Biochemist: This site on a YcfA family protein from Actinomycetota mixes arginines and glutamates with exposed backbone and small hydrophobic patches. How does an antibody Fv satisfy such varied chemistry?

The target: MGTKTSFPALKPAQLMAVLQREPLAYEIVRQRGSHRRLRSRNGHPDIGFSFHGGITLPPGLVRKVLVGDVGLSEDVARSLL

The starting Fv: VH: QVQLVQSGAEVKKPGSSVKVSCKASGGNFSSFTISWVRQAPGQGLEWMGWIAPLAGRTNYAQKFQGRVIITADESSNTAYMELNSLKSEDTAVYYCAKNPRERIGGGEYKSLTALGIWGQGTMVTVSS VL: DIVLTQTPLSLPVSLGDQASISCRSSQSLLDINGNNWLHWYLQKPGQSPKLLIYKASNRLSGVPDRFSGSGSGTDFTLKISRVEAEDLGVYFCSQDVQTPTYTFGAGTKLELK

Modelled complex:
Amino acid sequence: MGTKTSFPALKPAQLMAVLQREPLAYEIVRQRGSHRRLRSRNGHPDIGFSFHGGITLPPGLVRKVLVGDVGLSEDVARSLL
Amino acid sequence: QVQLVQSGAEVKKPGSSVKVSCKASGGNFSSFTISWVRQAPGQGLEWMGWIAPLAGRTNYAQKFQGRVIITADESSNTAYMELNSLKSEDTAVYYCAKNPRERIGGGEYKSLTALGIWGQGTMVTVSS
Amino acid sequence: DIVLTQTPLSLPVSLGDQASISCRSSQSLLDINGNNWLHWYLQKPGQSPKLLIYKASNRLSGVPDRFSGSGSGTDFTLKISRVEAEDLGVYFCSQDVQTPTYTFGAGTKLELK
Repeated sequence: MGTKTSFPALKPAQLMAVLQREPLAYEIVRQRGSHRRLRSRNGHPDIGFSFHGGITLPPGLVRKVLVGDVGLSEDVARSLL
Repeated sequence: QVQLVQSGAEVKKPGSSVKVSCKASGGNFSSFTISWVRQAPGQGLEWMGWIAPLAGRTNYAQKFQGRVIITADESSNTAYMELNSLKSEDTAVYYCAKNPRERIGGGEYKSLTALGIWGQGTMVTVSS
Repeated sequence: DIVLTQTPLSLPVSLGDQASISCRSSQSLLDINGNNWLHWYLQKPGQSPKLLIYKASNRLSGVPDRFSGSGSGTDFTLKISRVEAEDLGVYFCSQDVQTPTYTFGAGTKLELK
């Protein structure tokens, strides 16, 4: 079955890797302590990313970043994970 | 491999418009960014603008703002560049181009963002 | 706008020569992440441009190792250790440090003496 029904939990480094690779291609353009400002080289909106350490981000937060902040549809967001 | 194939050469009169197509094959079109670059005979390269279909955004070089319209049709994997109010100095080869992807291991890809894949070019001649 | 200045504009060589082409930027191309957003292309007569070097020093897959790029910030160099006939053409540098805008240098024509 190729259907995804939920988002995975990810560590902050895993979610950052998703953001930085194709097709989102985010890069850090400003950093103050733990707060990072990200800009996409593929035209997606600027977003903030303030998650550090080894604490796993729950599925709802992963969804909020990809669907809410980046603005992807749920299907596109799941396809990147 | 992604390939970009452009529409054929055109001869146009001053004051008219041209619409050049750029069909992408061999990849996921909606995840691409497509740039348009022109080159007048014997001259250098001039970036005109860019479309990011997945993000739903365009950006134009200031020189062409108001005269260029870049669009994409995701169902046909085709980008278009329309240049209006043509003048003789718009005589050029028009290229579409995109960034290649570099494999980073584990089946994942990183954007190079340089223009690594180019169409064959479309000659547009503007003469009376 | 960021201006790229290439020198020389014409570089006559004999086959087997070493060649060196300079690209100078009006603003730094070095970002906060340590990347230099400067790229090199070759356009052979009658062909589309082809990417050789990305991010100052990285050879694209399939580009011969006689090509090397170096530099940081505002000053960049493309070197060809031994020029071959297929290397003749016009070399362009380009930058996109402030996405999405690209600019190109005016080009350097590598040609036989």

Structural biologist: Every structure and binding change here is computed, with no measurement to confirm it. Numbering runs sequentially along the heavy chain (HC) and light chain (LC). Each candidate is built on and compared with the current lead, initially the starting Fv.

Biochemist: HC S111, in CDR-H3, lies against target E22 and hydrogen-bonds to it. What does S111T do?

Structural biologist: Predicted binding is unchanged, so serine stays. Threonine also hydrogen-bonds to E22, and its extra methyl apparently adds little.

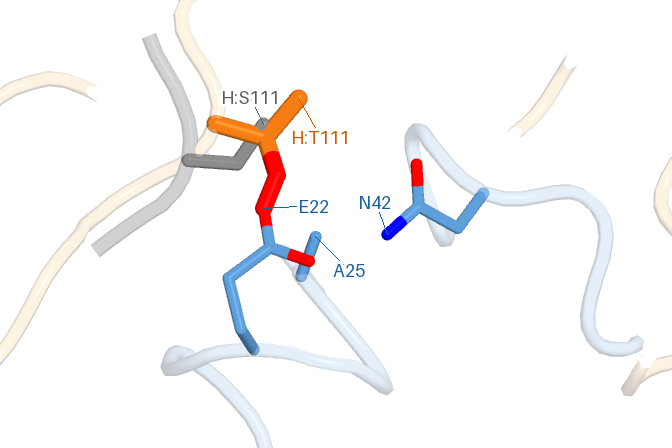
HC S111T near target E22, A25 and N42, with the old side chain gray, the new one orange and target residues blue. These views use one predicted model apiece and draw its polar contacts as dashes; the text follows the consensus of the predictions, so the two can differ.

Biochemist: HC E108, in the same loop, forms a salt bridge with target R21. And E108Y?

Structural biologist: It ranks better and becomes the current lead. Tyrosine rests against R21, though the salt bridge and some contacts elsewhere disappear. An exposed ion pair may be worth little, given the cost of stripping water from a carboxylate.

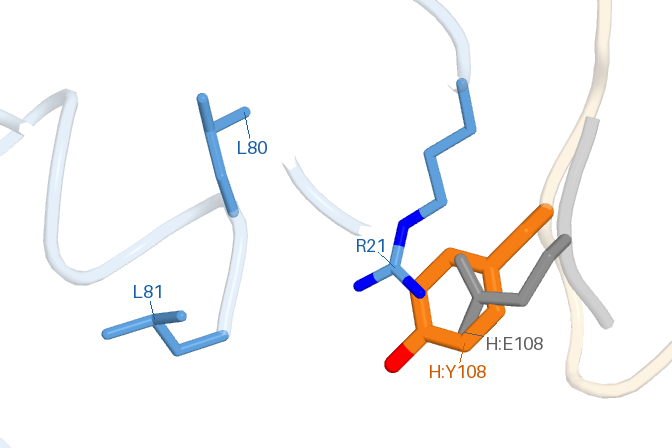
HC E108Y with target R21, L80 and L81.

Biochemist: In this lead, LC V97 of CDR-L3 only grazes target R41. How about V97E?

Structural biologist: Predicted binding is reduced. Glutamate gets no better hold on R41, so it probably adds an unpaired charge beside LC D96.

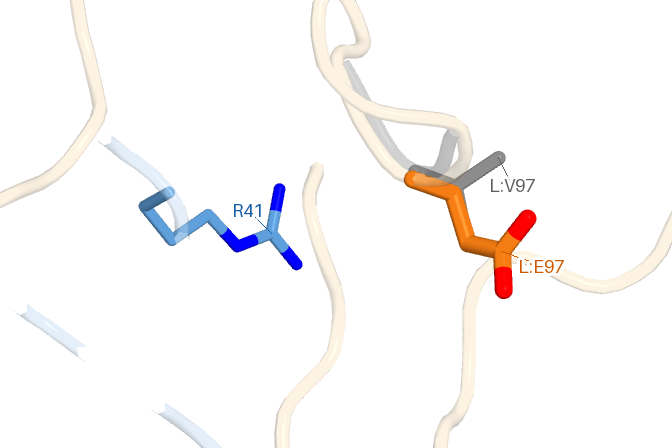
LC V97E with target R41.

Biochemist: HC A52, in CDR-H2, brushes target N42 and G43. What about A52G?

Structural biologist: That ranks worse. Glycine still skims N42, and its neighbours rearrange: HC P53 and R57 gain contacts, while HC A55 loses target H44. The methyl may help hold the loop's shape.

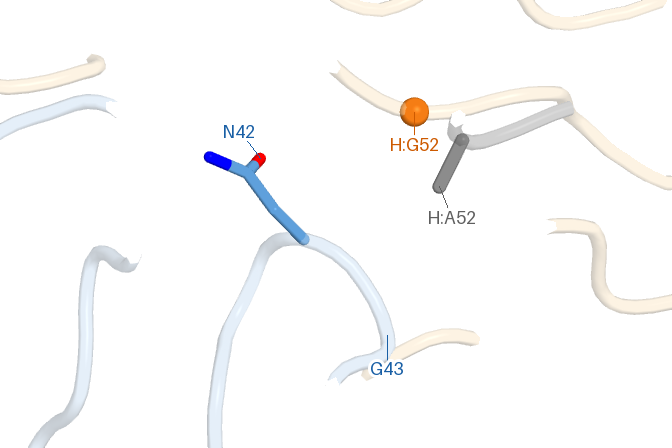
HC A52G with target N42 and G43.

Biochemist: HC Y109, in CDR-H3, leans on target E22, and their backbones share a hydrogen bond. Does Y109F matter?

Structural biologist: It is predicted to be neutral and is not kept. Phenylalanine preserves both interactions, so the hydroxyl looks dispensable.

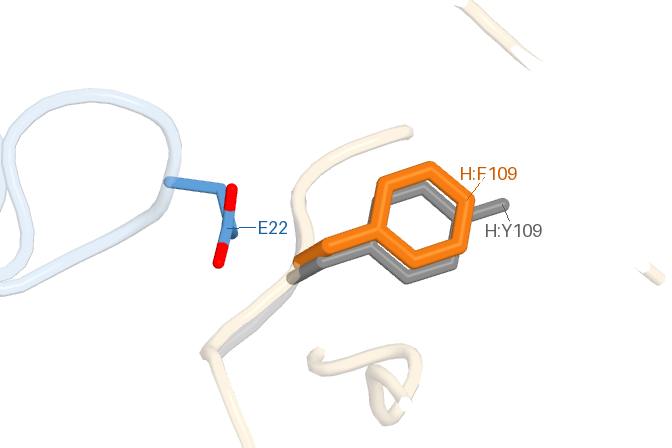
HC Y109F with target E22.

Biochemist: HC A55, in CDR-H2, nestles against target G43 and H44. What happens with A55T?

Structural biologist: Predicted binding is unchanged, and alanine stays. Threonine only skims target H44 and L72, but HC N99 gains a hydrogen bond to target N42 and HC R101 a salt bridge to target E22, perhaps compensating.

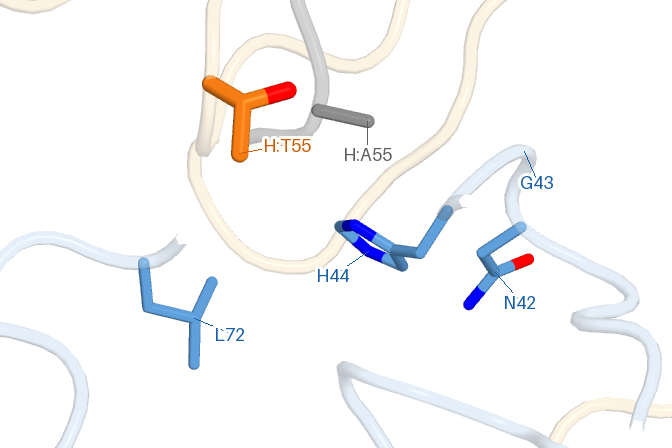
HC A55T with target N42, G43, H44 and L72.

Biochemist: And A55E, at that same contact with G43 and H44?

Structural biologist: The mutation is predicted to be deleterious. Glutamate leaves those residues and lies loosely by target G71, L72, S73 and V76, none of which offers a countercharge.

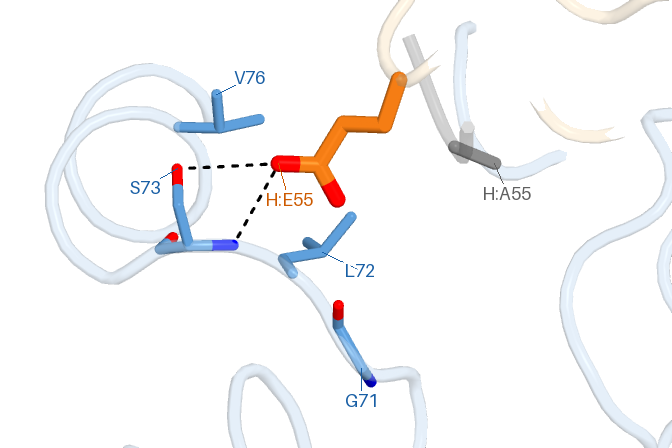
HC A55E with target G71, L72, S73 and V76, the old binder laid onto the new pose.

Biochemist: What if A55Y replaces that methyl with a ring?

Structural biologist: It ranks far worse, and the complex cannot be modelled reliably. Together, these variants suggest room for only a small side chain.

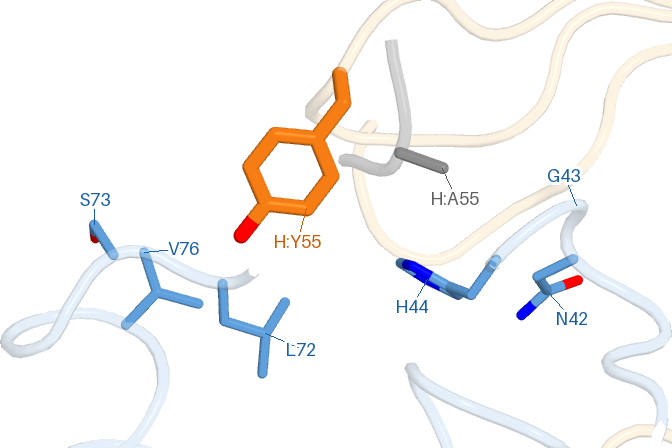
HC A55Y with target N42, G43, H44, L72, S73 and V76.

Biochemist: Back at HC A52, lightly touching target N42 and G43, how does A52D fare?

Structural biologist: Predicted binding is sharply reduced. The binding geometry becomes uncertain, so I can only infer that a larger, charged group fits poorly here.

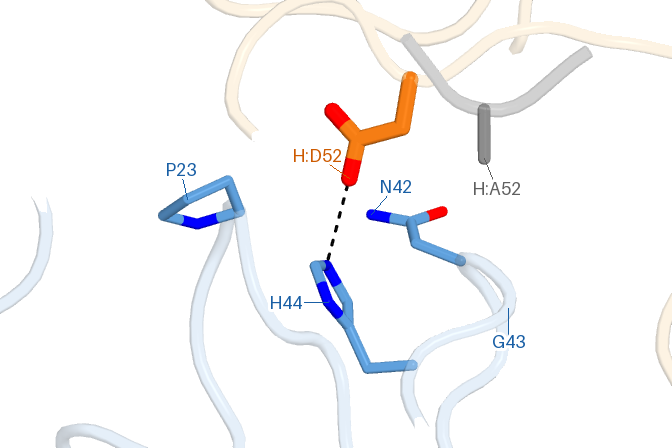
HC A52D with target P23, N42, G43 and H44.

Biochemist: LC N33, in CDR-L1, hydrogen-bonds to the backbone of target I28. What about N33I?

Structural biologist: This candidate ranks far worse, with no trustworthy arrangement of the complex. Isoleucine's side chain cannot hydrogen-bond, which probably leaves that strand's backbone without its partner.

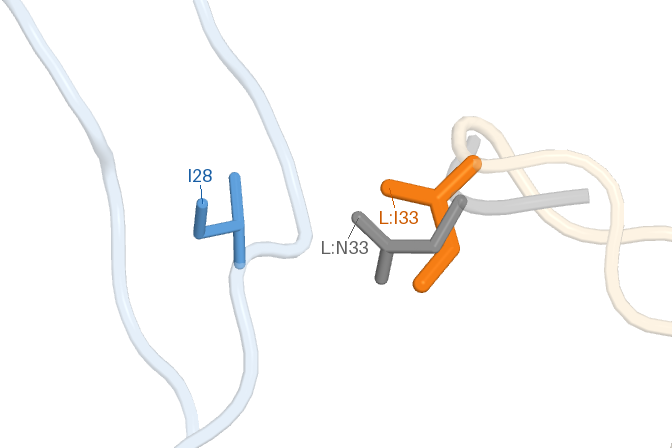
LC N33I with target I28, the variant laid onto the earlier design's pose.

Biochemist: HC T113, in CDR-H3, makes glancing contact with target R41. And T113P?

Structural biologist: Predicted binding is improved, and the current lead now carries E108Y and T113P. Proline has no lasting contact with the target, but HC R101 gains a salt bridge to target E22, and HC R57 meets target G43. By restricting the backbone, proline may favor a loop shape that suits the site.

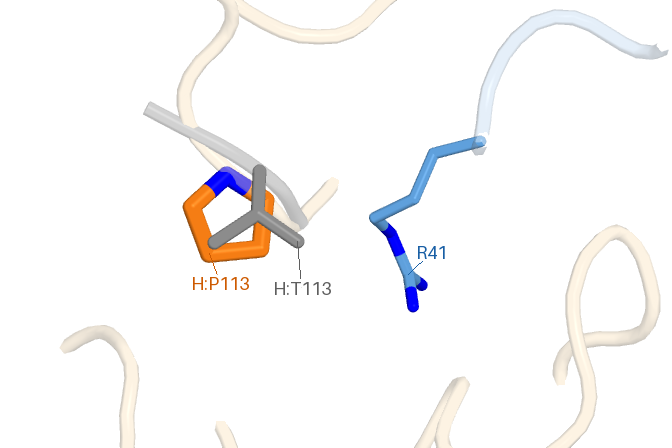
HC T113P with target R41.

Biochemist: LC W37, a framework residue, sits against target E27 and R41. What does W37Y do?

Structural biologist: It is predicted to be beneficial and joins the current lead. Tyrosine stays against R41 and hydrogen-bonds to E27. HC S111 also gains a hydrogen bond to target N42, while HC R57 loses its packing against target G43. A ring for the arginine and a hydroxyl for the carboxylate plausibly serve both neighbours.

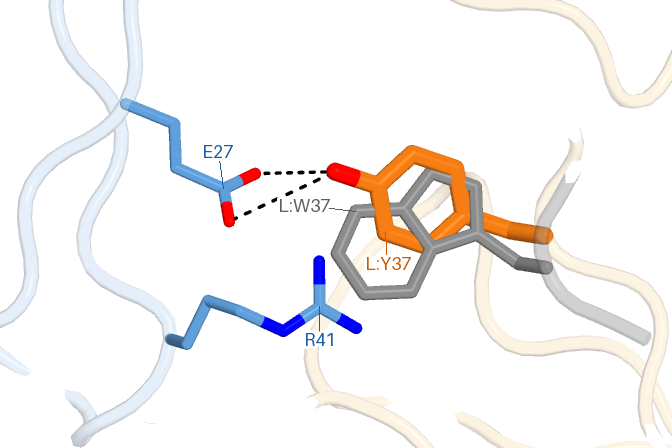
LC W37Y with target E27 and R41.

Biochemist: HC T33, in CDR-H1, lightly touches target R41 and N42. How about T33S?

Structural biologist: It ranks worse. Serine makes similar light contact, but HC S111 loses its bond to N42 and LC T99 slips off R41, although HC S31 gains a bond to N42. Threonine's methyl may help organize this region.

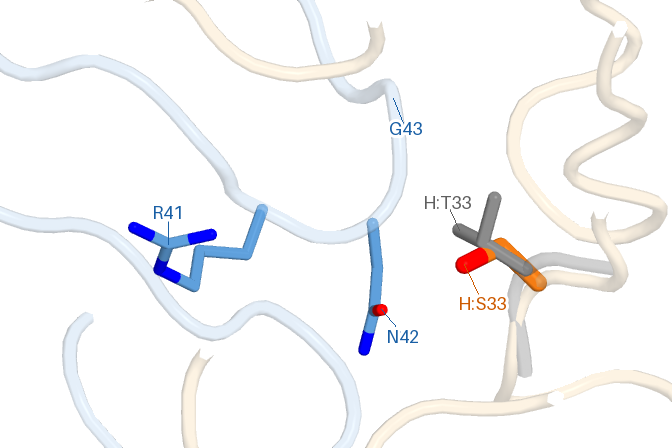
HC T33S with target R41, N42 and G43.

Biochemist: LC T99, in CDR-L3, rests on target R41. And T99V?

Structural biologist: Predicted binding is unchanged, so threonine remains. The similarly shaped valine keeps the contact, suggesting that shape counts more than the hydroxyl.

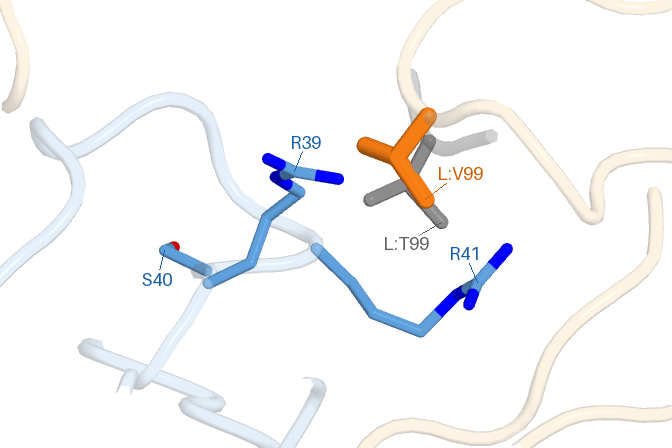
LC T99V with target R39, S40 and R41.

Biochemist: HC Y108 lies against target R21. What follows from Y108T?

Structural biologist: It ranks about the same, and tyrosine stays. Threonine also contacts R21, and HC T33 gains a hydrogen bond to target N42. So the earlier predicted gain may owe more to removing glutamate than to adding a ring.

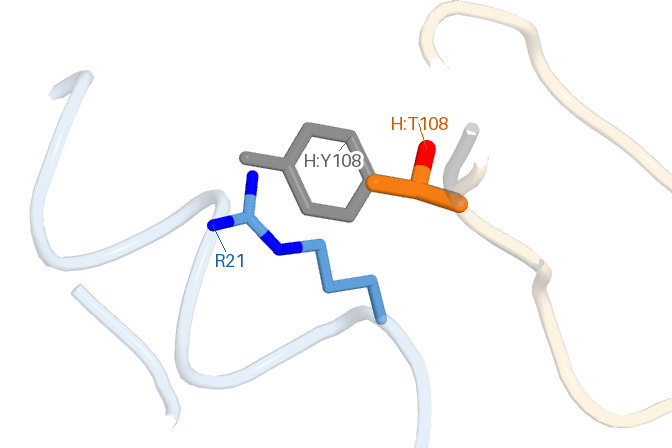
HC Y108T with target R21.

Biochemist: HC Y109 has its packing and backbone bond with target E22. What about Y109V?

Structural biologist: Predicted binding is reduced. Both interactions persist, so the contacts don't explain it. Perhaps a short, branched side chain supports the loop less well than a ring.

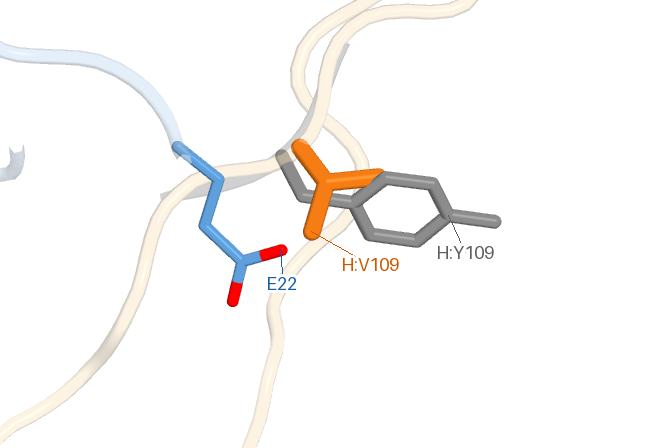
HC Y109V with target E22.

Biochemist: LC V97 now has no consistent contact with the target. Does V97L change anything?

Structural biologist: The mutation is predicted to be neutral and is left out. Leucine makes no lasting contact either, and gains and losses elsewhere seem to cancel. Unlike glutamate, it brings no charge.

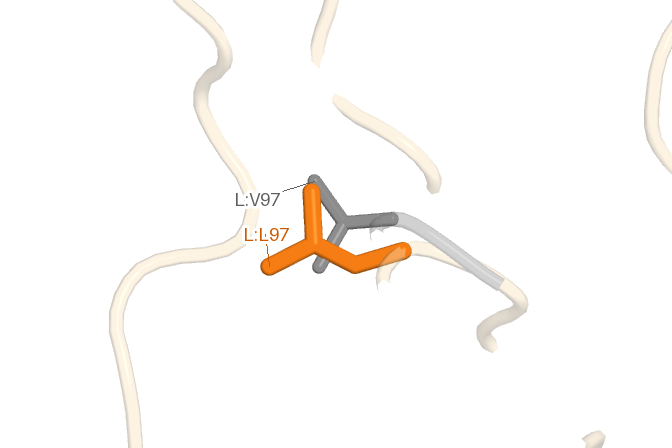
LC V97L, with no target residue close enough to be drawn.

Biochemist: And HC Y109H, where tyrosine meets target E22?

Structural biologist: Predicted binding is unchanged, so tyrosine is retained. Histidine keeps the packing and backbone bond, consistent with any of these flat rings sufficing.

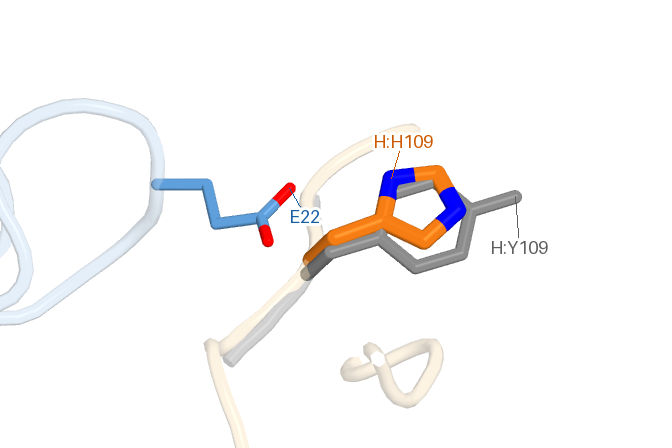
HC Y109H with target E22.

Biochemist: Which design is best overall?

Structural biologist: The one with HC E108Y, HC T113P and LC W37Y. It ranks far better than the start, and its interface is modelled with confidence.

Its sequence: VH: QVQLVQSGAEVKKPGSSVKVSCKASGGNFSSFTISWVRQAPGQGLEWMGWIAPLAGRTNYAQKFQGRVIITADESSNTAYMELNSLKSEDTAVYYCAKNPRERIGGGYYKSLPALGIWGQGTMVTVSS VL: DIVLTQTPLSLPVSLGDQASISCRSSQSLLDINGNNYLHWYLQKPGQSPKLLIYKASNRLSGVPDRFSGSGSGTDFTLKISRVEAEDLGVYFCSQDVQTPTYTFGAGTKLELK

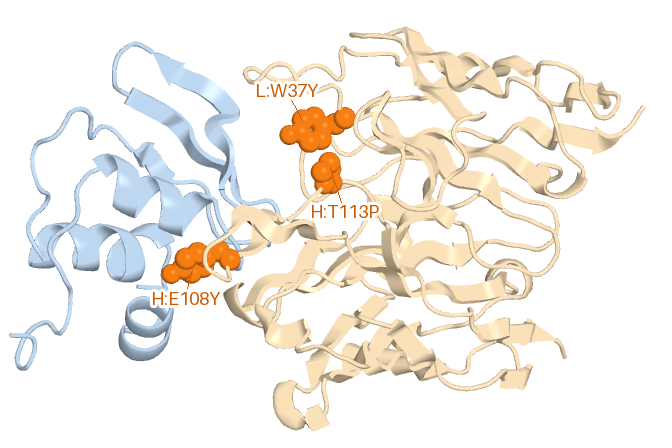
The final complex, with the target pale blue, the binder pale orange and the side chains that differ from the start as orange spheres.

Biochemist: What does this target want from a binder?

Structural biologist: The predictions favor surrounding target E22 with an arginine at HC 101, a ring at HC 109 and a hydroxyl at HC 111, supported by proline at HC 113. Target R21 is better met by an uncharged residue at HC 108. HC W50, L54, A55 and R57 cover target P23, G43 and H44, with alanine preferred at HC 52, a small residue at HC 55 and threonine at HC 33.

On the light chain, they favor LC I32 against target I28 to R30, LC N33 bonding to that strand's backbone, and tyrosine at LC 37 between target E27 and R41. LC D96 pairs with R41, with threonine or valine alongside at LC 99.

They disfavor acidic residues at HC 52, 55 and 108 or LC 97, bulk at HC 55, isoleucine at LC 33, and trimming HC 33, 52 or 109 to serine, glycine or valine, respectively.